Sequence changes in a nanobody directed at an Aha1-like domain

The target is the Activator of Hsp90 ATPase homologue 1/2-like C-terminal domain-containing protein from Phnomibacter, possibly just one domain of it.

Target sequence: MFPKALEIVKALSEDFQIHISTHVLADIETVWQCFTQPEHVTQWNQASDDWHTPHAEADLRVGGSFTHRMEAKDGSMGFDFIGTFDVVEPFTRLAYHMEDGRKVNVTFTETDTGTQVHEAFDPEYENSFELQYAGWGAILESFRQYTEGQHE

Starting nanobody, numbered sequentially along the chain: QVQLQQSGGGLVQAGGSLRLSCAASGRTFSDLNAGWFRQAPGKEREFVGGIGRFLNPTTYADSVRGRFTISRDDAKATVYLQMNSLKPEDTAVYYCATTDPFRALGRDDRFDIWGQGTQVTVSS

Co-folded model of the target and the binder:
């Protein structure tokens, strides 16, 4: 008999997603291009300045895959972040799933001053929800800062 | 504040095994990256391996890959270094350390809290 509490937490979490958002002072076309194009992804896809993404590739279509090679700048470690696109609606919505089946949904909405970007993702259970919120949020903040540097 | 207490070192013959432990106290350990470093006499301290949080994979220095295994037990707030197939060149003082989960594991200047060190001596 496995711990009932763990089974209950997993069942409740299967429908639960963690939500993060940011507002980018750039038009929606710029935001979409910066989020989706590999030459841009390599510039912002890190949670801290100890890391970088030296290589990215994407087949931006439903059923296409993407790979982001993420590495510590000190050369000590690296891994591939890999996903498959489930929804590609230019300037509106991007959805994908990771290798382990966890889903991510990203929406883009024009505002009077720029673009609202919202991400909702399935949690994993190795890390606390708080840590996942902070880490994915840090990457999204890196994206915002990079993208705002591009709009001029 | 986190304090790190190490145990498990000693003298072992080449080809043998040891398991080092690094127990945290004081506050929450589960959201931190943990790493193992070692310093042999007359050498600079070097990275042995680390076990991370968030997107940090578990990783090992090339010199120990396949022989050493890092694991963690968050309920006991402890990180382990299982060392197998030990060689005389593994002789060193071994240190555990922790850092922020978003920092890289391979640079000792990124680690904030350090254990006291544990001598490992591998005789031929």
């Amino acid at each position: 008999m496995f711990p009932k509490a763990l089974e209950i937490v997993k069942a409740l979490s299967e429908d639960f997603q963690i939500h993060i958002s940011t507002h980018v002072l750039a038009d929606i076309e710029t935001v979409w291009q910066c989020f989706t194009q590999p030459e841009h992804v390599t510039q912002w896809n890190q949670a801290s300045d100890d890391w970088h993404t030296p290589h990215a590739e994407a087949d931006l279509r439903v059923g296409g895959s993407f790979t982001h090679r993420m590495e510590a700048k000190d050369g000590s470690m690296g891994f591939d972040f890999i996903g498959t696109f489930d929804v590609v609606e230019p300037f509106t919505r991007l959805a994908y799933h990771m290798e382990d089946g966890r889903k991510v949904n990203v929406t883009f909405t024009e505002t009077d001053t720029g673009t609202q970007v919202h991400e909702a993702f399935d949690p994993e259970y190795e890390n606390s929800f708080e840590l996942q919120y902070a880490g994915w949020g840090a990457i999204l903040e890196s994206f915002r800062q990079y993208t705002e540097g591009q709009h001029e | 504040q986190v304090q790190l207490q190490q145990s498990g070192g000693g003298l072992v013959q080449a080809g043998g095994s040891l398991r080092l432990s690094c127990a945290a106290s004081g506050r929450t350990f589960s959201d931190l990256n943990a790493g193992w470093f070692r310093q042999a006499p007359g050498k600079e301290r070097e990275f042995v391996g680390g076990i991370g949080r968030f997107l940090n994979p578990t990783t090992y220095a090339d010199s120990v890959r396949g022989r050493f295994t890092i694991s963690r037990d968050d309920a006991k707030a402890t990180v382990y270094l299982q060392m197998n197939s030990l060689k005389p060149e593994d002789t060193a003082v071994y240190y555990c350390a922790t850092t922020d989960p978003f920092r890289a594991l391979g640079r000792d200047d990124r680690f904030d809290i350090w254990g006291q060190g544990t001598q490992v001596t591998v005789s031929s």

Every structure and every outcome described here is computed, and none has been measured.

The first step combines Gly52Val in the nanobody's CDR2 with Arg103Ser in CDR3. Gly52 has no lasting contact with the target, while Arg103 lies against the target's Asp50. The pair is predicted to improve binding and becomes the reference. Val52 now rests on target Trp51 and Met77, and Ser103 only grazes Asp50 and Trp51. Nearby, the nanobody's Arg53 leaves target Leu131 to hydrogen-bond with Asn127. Covering a hydrophobic patch that glycine left bare is a plausible source of the gain, though either substitution could contribute.

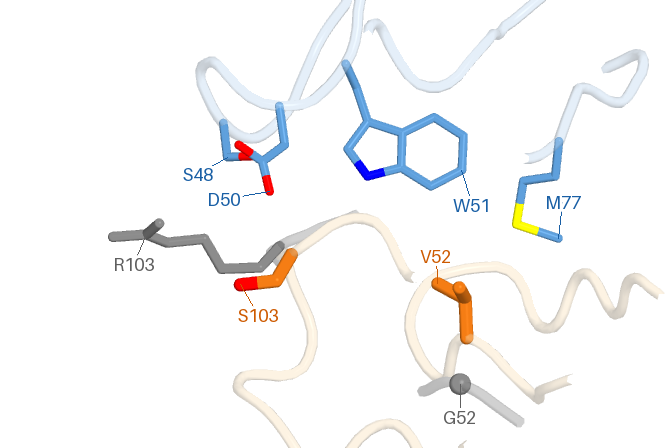
Gly52Val and Arg103Ser beside target Ser48, Asp50, Trp51 and Met77, with old side chains in gray, new ones in orange and target residues in blue. Only one of the repeated predictions is pictured each time, with dashes for its possible hydrogen bonds; the text follows the consensus of the predictions, so the two can differ.

Next come Leu55Ile and Asn56Leu, both in CDR2. In the reference, Leu55 sits against the target's Met70, Phe79 and Phe81, and Asn56 hydrogen-bonds to its Glu126 and Asn127. This variant ranks far lower. Ile55 keeps Phe79 and picks up Trp51 but loses Met70 and Phe81, while Leu56 merely leans on Glu126. The nanobody's Val52 also slips off Trp51. Branching close to the backbone may cost position 55 its reach, although the lost hydrogen bonds could matter too.

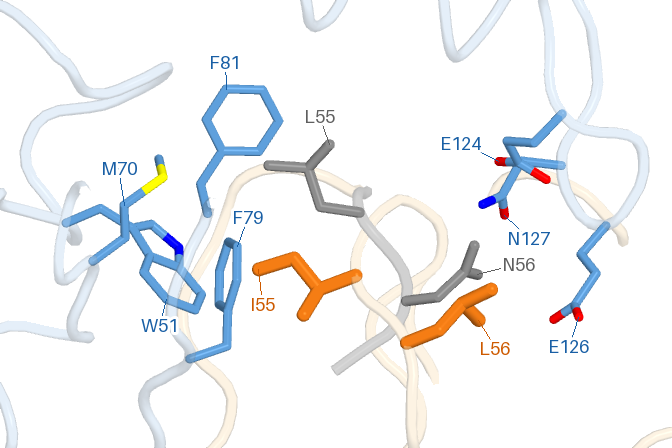
Leu55Ile and Asn56Leu with target Trp51, Met70, Phe79, Phe81, Glu124, Glu126 and Asn127.

Val52Trp and Pro57Trp put large rings into CDR2, where Val52 touches target Trp51 and Met77, and Pro57 touches Met77 and Phe79. The combination is predicted to be very harmful. Both tryptophans keep those partners, with Trp52 adding Phe79 and Trp57 adding Gly78, but the nanobody's Phe54 loses target Ala47 and Gly135. So much bulk on one patch probably displaces the rest of the loop.

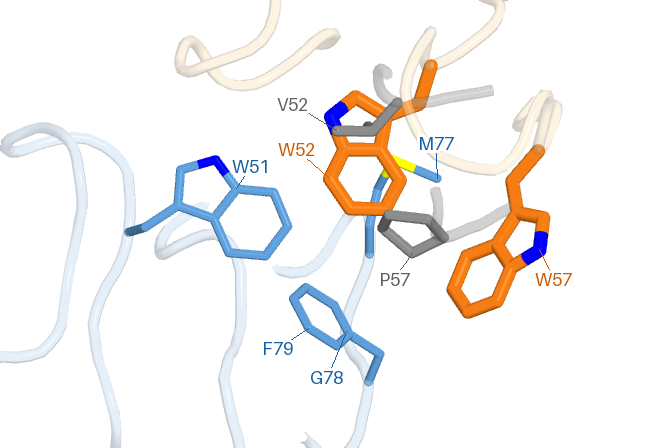
Val52Trp and Pro57Trp against target Trp51, Met77, Gly78 and Phe79.

Ser103Lys, made alone, replaces a CDR3 serine that just brushes the target's Asp50 and Trp51. It is predicted to impair binding. The lysine is equally peripheral and forms no salt bridge with Asp50, so the contacts do not explain the drop. The result does suggest that shedding the long, basic Arg103 was part of the earlier gain.

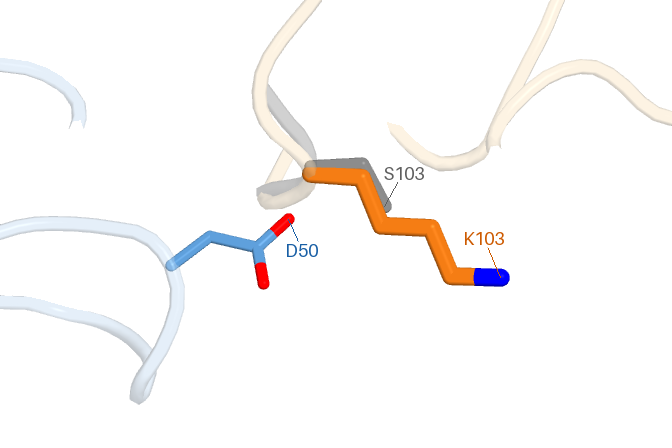
Ser103Lys next to target Asp50.

Thr59Met changes a CDR2 residue that hydrogen-bonds to the backbone of target Ser76 and lies against Met77. The design ranks much lower. Met59 still touches Met77, but the hydrogen bond goes with the hydroxyl, and the nanobody's Leu55 loses target Phe81. A short polar side chain seems to fix this end of CDR2 in a way that flexible methionine cannot.

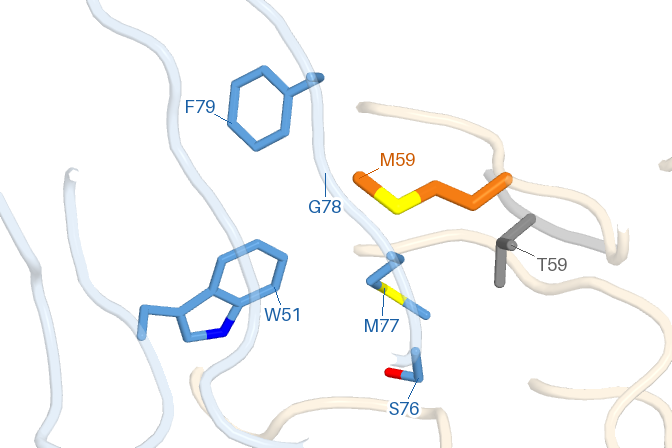
Thr59Met near target Trp51, Ser76, Met77, Gly78 and Phe79.

In CDR3, Gly106Tyr adds a side chain to a residue whose backbone hydrogen-bonds to target Asp74. This is predicted to impair binding severely, and the nanobody can no longer be placed reliably on the target. There are thus no new contacts to read. Glycine presumably allows a close approach, or a backbone conformation, that tyrosine does not.

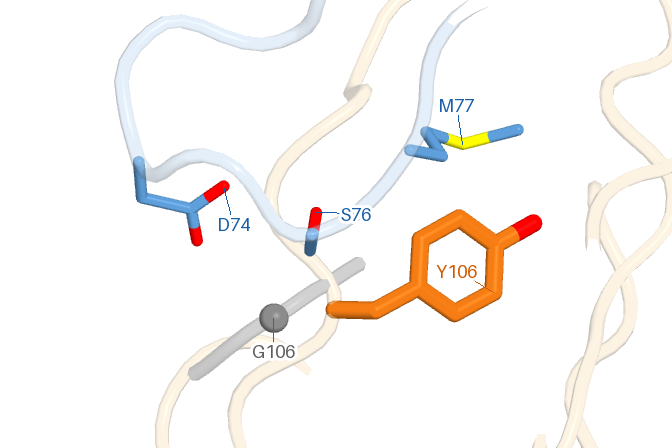
Gly106Tyr beside target Asp74, Ser76 and Met77.

The following step pairs Phe54Leu in CDR2 with Arg110Ile in CDR3. Phe54 lies on target Ala47 and on Gly135, Trp136 and Ile139 in a helix, and Arg110 forms a salt bridge with target Asp50. The variant ranks far below the reference, and its binding geometry is uncertain. A helical glycine leaves room for a flat ring, which leucine may fill poorly, and isoleucine cannot pair with a carboxylate. Either loss could be responsible.

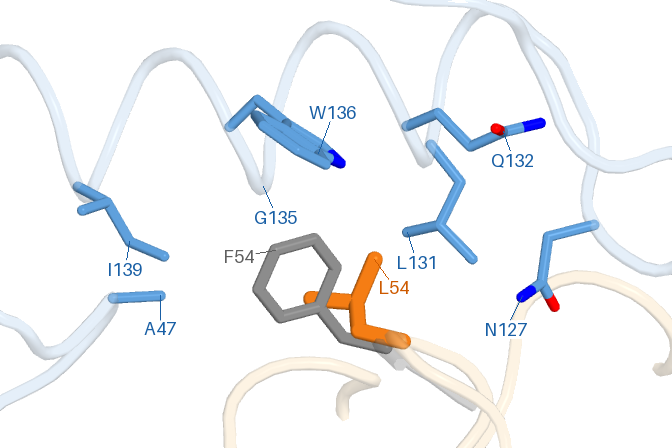
Phe54Leu with target Ala47, Asn127, Leu131, Gln132, Gly135, Trp136 and Ile139.

Pro57Leu in CDR2 comes with Leu105Ile in CDR3. Pro57 rests on the target's Met77 and Phe79, while Leu105 skims its Asp74 and Ser76. Together they are predicted to be helpful, and both are carried into the new reference. Leu57 keeps the proline's partners, and Ile105 stays marginal, now brushing Met77 as well. Elsewhere, the nanobody's Phe54 gains a backbone hydrogen bond to target Asn127 but gives up Ala47 and Ile139, Leu55 trades Met70 for Trp51, and Thr59 settles against Ser76. Leucine may suit this hydrophobic surface while letting CDR2 reseat itself, but the credit cannot be divided.

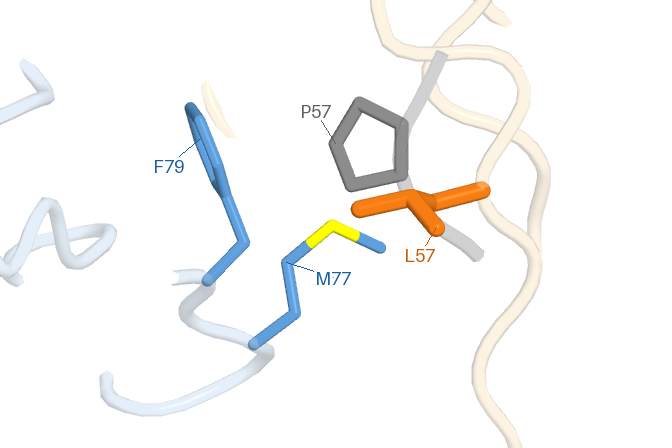
Pro57Leu against target Met77 and Phe79.

Phe54Asn and Asn56Thr both fall in CDR2. Phe54 at this point covers target Gly135 and Trp136 and bonds through its backbone to Asn127, while Asn56 touches Glu126. The pair is predicted to be highly harmful, and no dependable arrangement of the complex emerges. A small amide is probably a poor replacement for a ring on this nonpolar face. Both variants lacking Phe54 fare badly, though each carries a second substitution.

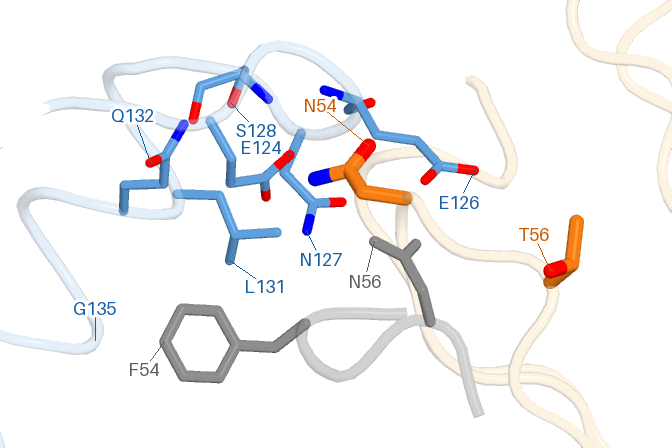
Phe54Asn and Asn56Thr, laid onto the earlier design's pose, with target Glu124, Glu126, Asn127, Ser128, Leu131, Gln132 and Gly135.

Ile105Leu restores the original CDR3 leucine, here together with Arg110Ala. Ile105 lightly contacts target Asp74, Ser76 and Met77, and Arg110 lies along Asp50 and forms the salt bridge with it. This design ranks far lower. Ala110 has no persistent partner, Leu105 misses Met77, and the nanobody's Thr59 loses its packing against Ser76. Its Arg107 abandons target Asp74 to pair with Asp50, apparently without making up for the missing charge.

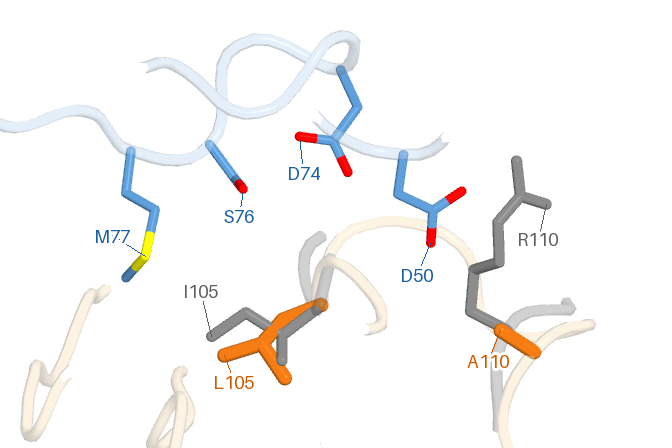
Ile105Leu and Arg110Ala with target Asp50, Asp74, Ser76 and Met77.

Ile105Leu is then combined with Arg110Lys, so the same light contacts and the same link to target Asp50 are in play. The result ranks lower than the reference, by less than the alanine version. Lys110 keeps the salt bridge but not the packing against Asp50, and the contacts of Leu105 and Thr59 thin out as before. Since these two variants differ only at position 110, a positive charge there appears valuable. The remaining deficit could come from either substitution.

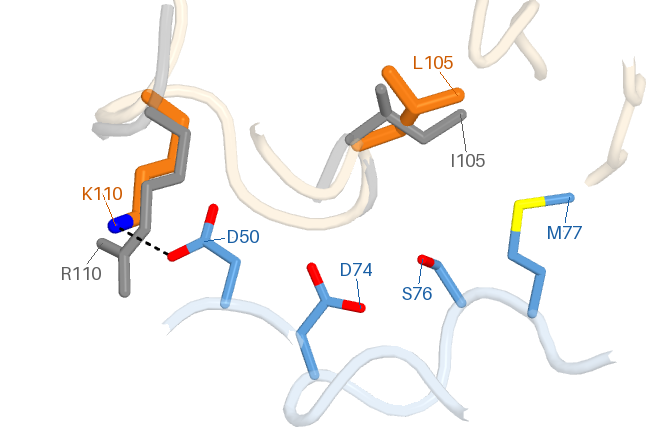
Ile105Leu and Arg110Lys with target Asp50, Asp74, Ser76 and Met77.

Arg107Lys exchanges one basic residue for another where CDR3 rests against target Asp74. It is predicted to be harmless, with no gain either, so the reference keeps arginine. Lys107 makes the same contact, which suggests that the guanidinium group is not specifically needed.

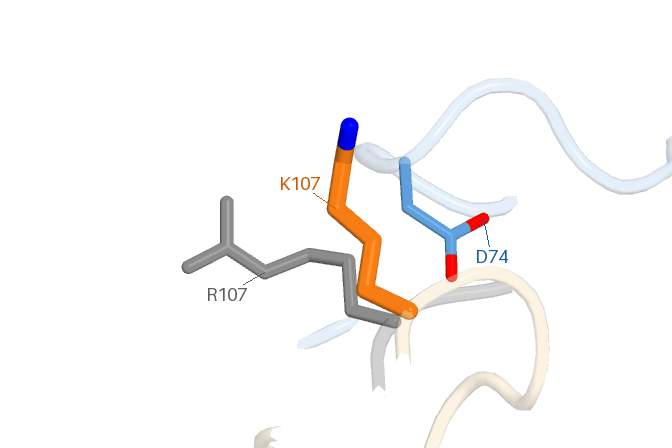
Arg107Lys beside target Asp74.

Back in CDR2, Arg53Asn is paired with Asn56Ile. Arg53 hydrogen-bonds to the backbone of target Glu126 and, through both side chain and backbone, to Asn127, while Asn56 touches Glu126. The variant ranks about level with the reference and is not adopted. Asn53 retains only the backbone bond to Asn127, Ile56 contacts Glu124 and Glu126, and the nanobody's Phe54 loses its bond to Asn127. Either these polar links are worth little or the new packing offsets them. This tolerance hints that positions 55 and 54 were the larger problem in the earlier pairs that changed Asn56.

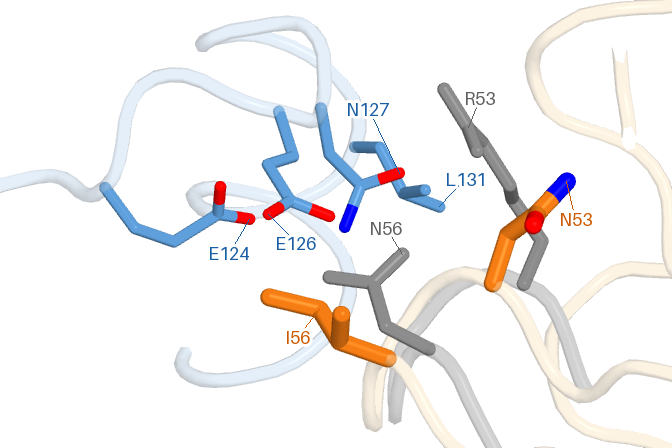
Arg53Asn and Asn56Ile near target Glu124, Glu126, Asn127 and Leu131.

Leu57Ile in CDR2 accompanies Phe102Ile in CDR3. Leu57 lies on target Met77 and Phe79. Phe102 spans Ala47 and the helical Leu131, Ala134 and Gly135, with backbone hydrogen bonds to Ser48 and Trp51. Here the substitutions are predicted to impair binding greatly. Ile57 keeps its partners, but Ile102, while holding Ala47 and the backbone bonds, no longer reaches the helix. The nanobody's Asp31, in CDR1, also lets go of target Ser128 and Leu131. Loss of the ring is the likelier cause, although it is not tested alone.

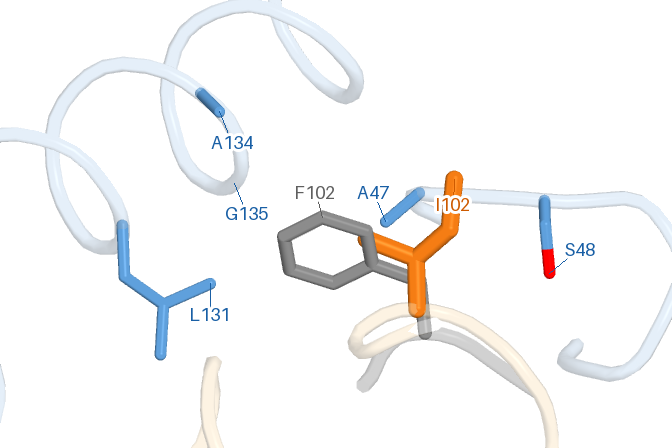
Phe102Ile with target Ala47, Ser48, Leu131, Ala134 and Gly135.

Val52Ile and Arg110Lys are conservative substitutions at the valine that touches target Trp51 and Met77 and the arginine paired with Asp50. The combination is predicted to be harmful. Both new residues keep all the old partners, so the contacts offer no explanation. Lys110 has now appeared in two lower-ranking variants, but a tight fit around Ile52 is also possible.

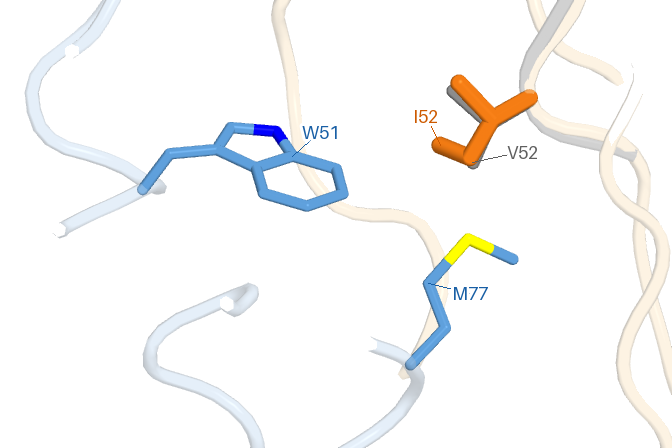
Val52Ile against target Trp51 and Met77.

Leu55Phe enlarges a CDR2 side chain that currently contacts target Trp51 and Phe79. It ranks higher and becomes the reference. Phe55 holds both partners and recovers Met70. The nanobody's Asn56 gains hydrogen bonds to target Glu124 and Asn127, while Phe54 loses its backbone bond to Asn127 and Thr59 its packing against Ser76. With only one substitution made, the gain belongs to the phenylalanine, which probably fills this hollow of aromatic residues and methionine better than leucine or isoleucine.

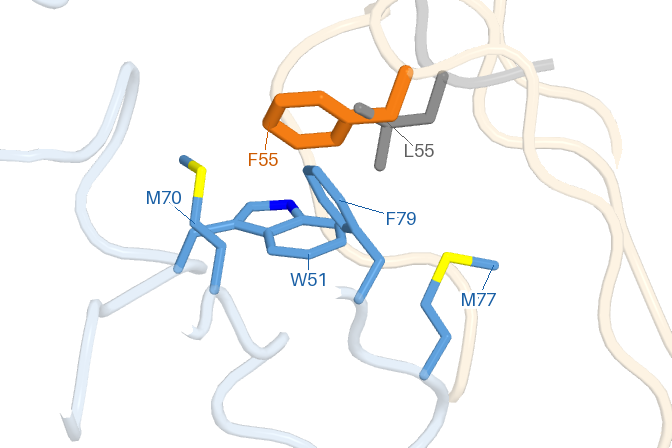
Leu55Phe among target Trp51, Met70, Met77 and Phe79.

This is the best design of the run. It carries Gly52Val, Leu55Phe, Pro57Leu, Arg103Ser and Leu105Ile, ranks far higher than the starting nanobody, and has a confidently predicted interface.

Final sequence: QVQLQQSGGGLVQAGGSLRLSCAASGRTFSDLNAGWFRQAPGKEREFVGGIVRFFNLTTYADSVRGRFTISRDDAKATVYLQMNSLKPEDTAVYYCATTDPFSAIGRDDRFDIWGQGTQVTVSS

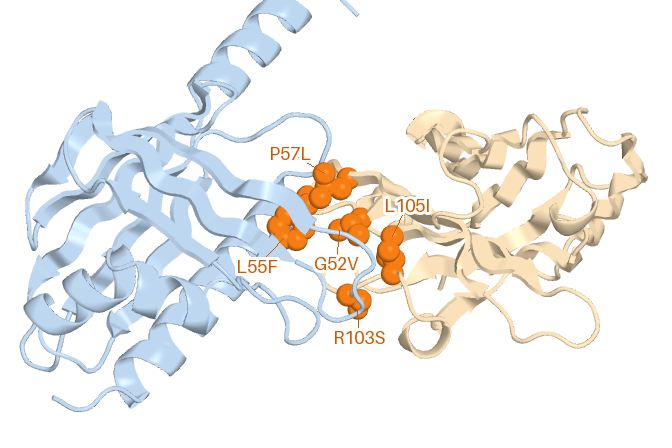
The whole final complex, with the target in pale blue, the nanobody in pale orange and the side chains that differ from the start as orange spheres.

For this target, the predictions favor well-fitted hydrophobic cover of two surfaces. The patch formed by target Trp51, Met70, Met77 and Phe79 takes phenylalanine at nanobody position 55, with moderately sized aliphatic residues, Val52 and Leu57, alongside. The target helix from Leu131 to Ile139 appears to want the aromatic rings of Phe54 and Phe102, though that evidence comes from paired substitutions.

Around these, the predictions favor a positive charge at nanobody position 110, probably best as arginine, for target Asp50, threonine at 59 for the backbone of target Ser76, and glycine at 106 beside target Asp74. Serine is preferred to lysine at 103, and isoleucine may help at 105. Position 107 accepts either arginine or lysine, and 53 and 56 show some latitude. The things to avoid are paired tryptophans at 52 and 57, bulk at 106, smaller replacements for the phenylalanines, and loss of the hydroxyl at 59 or the charge at 110.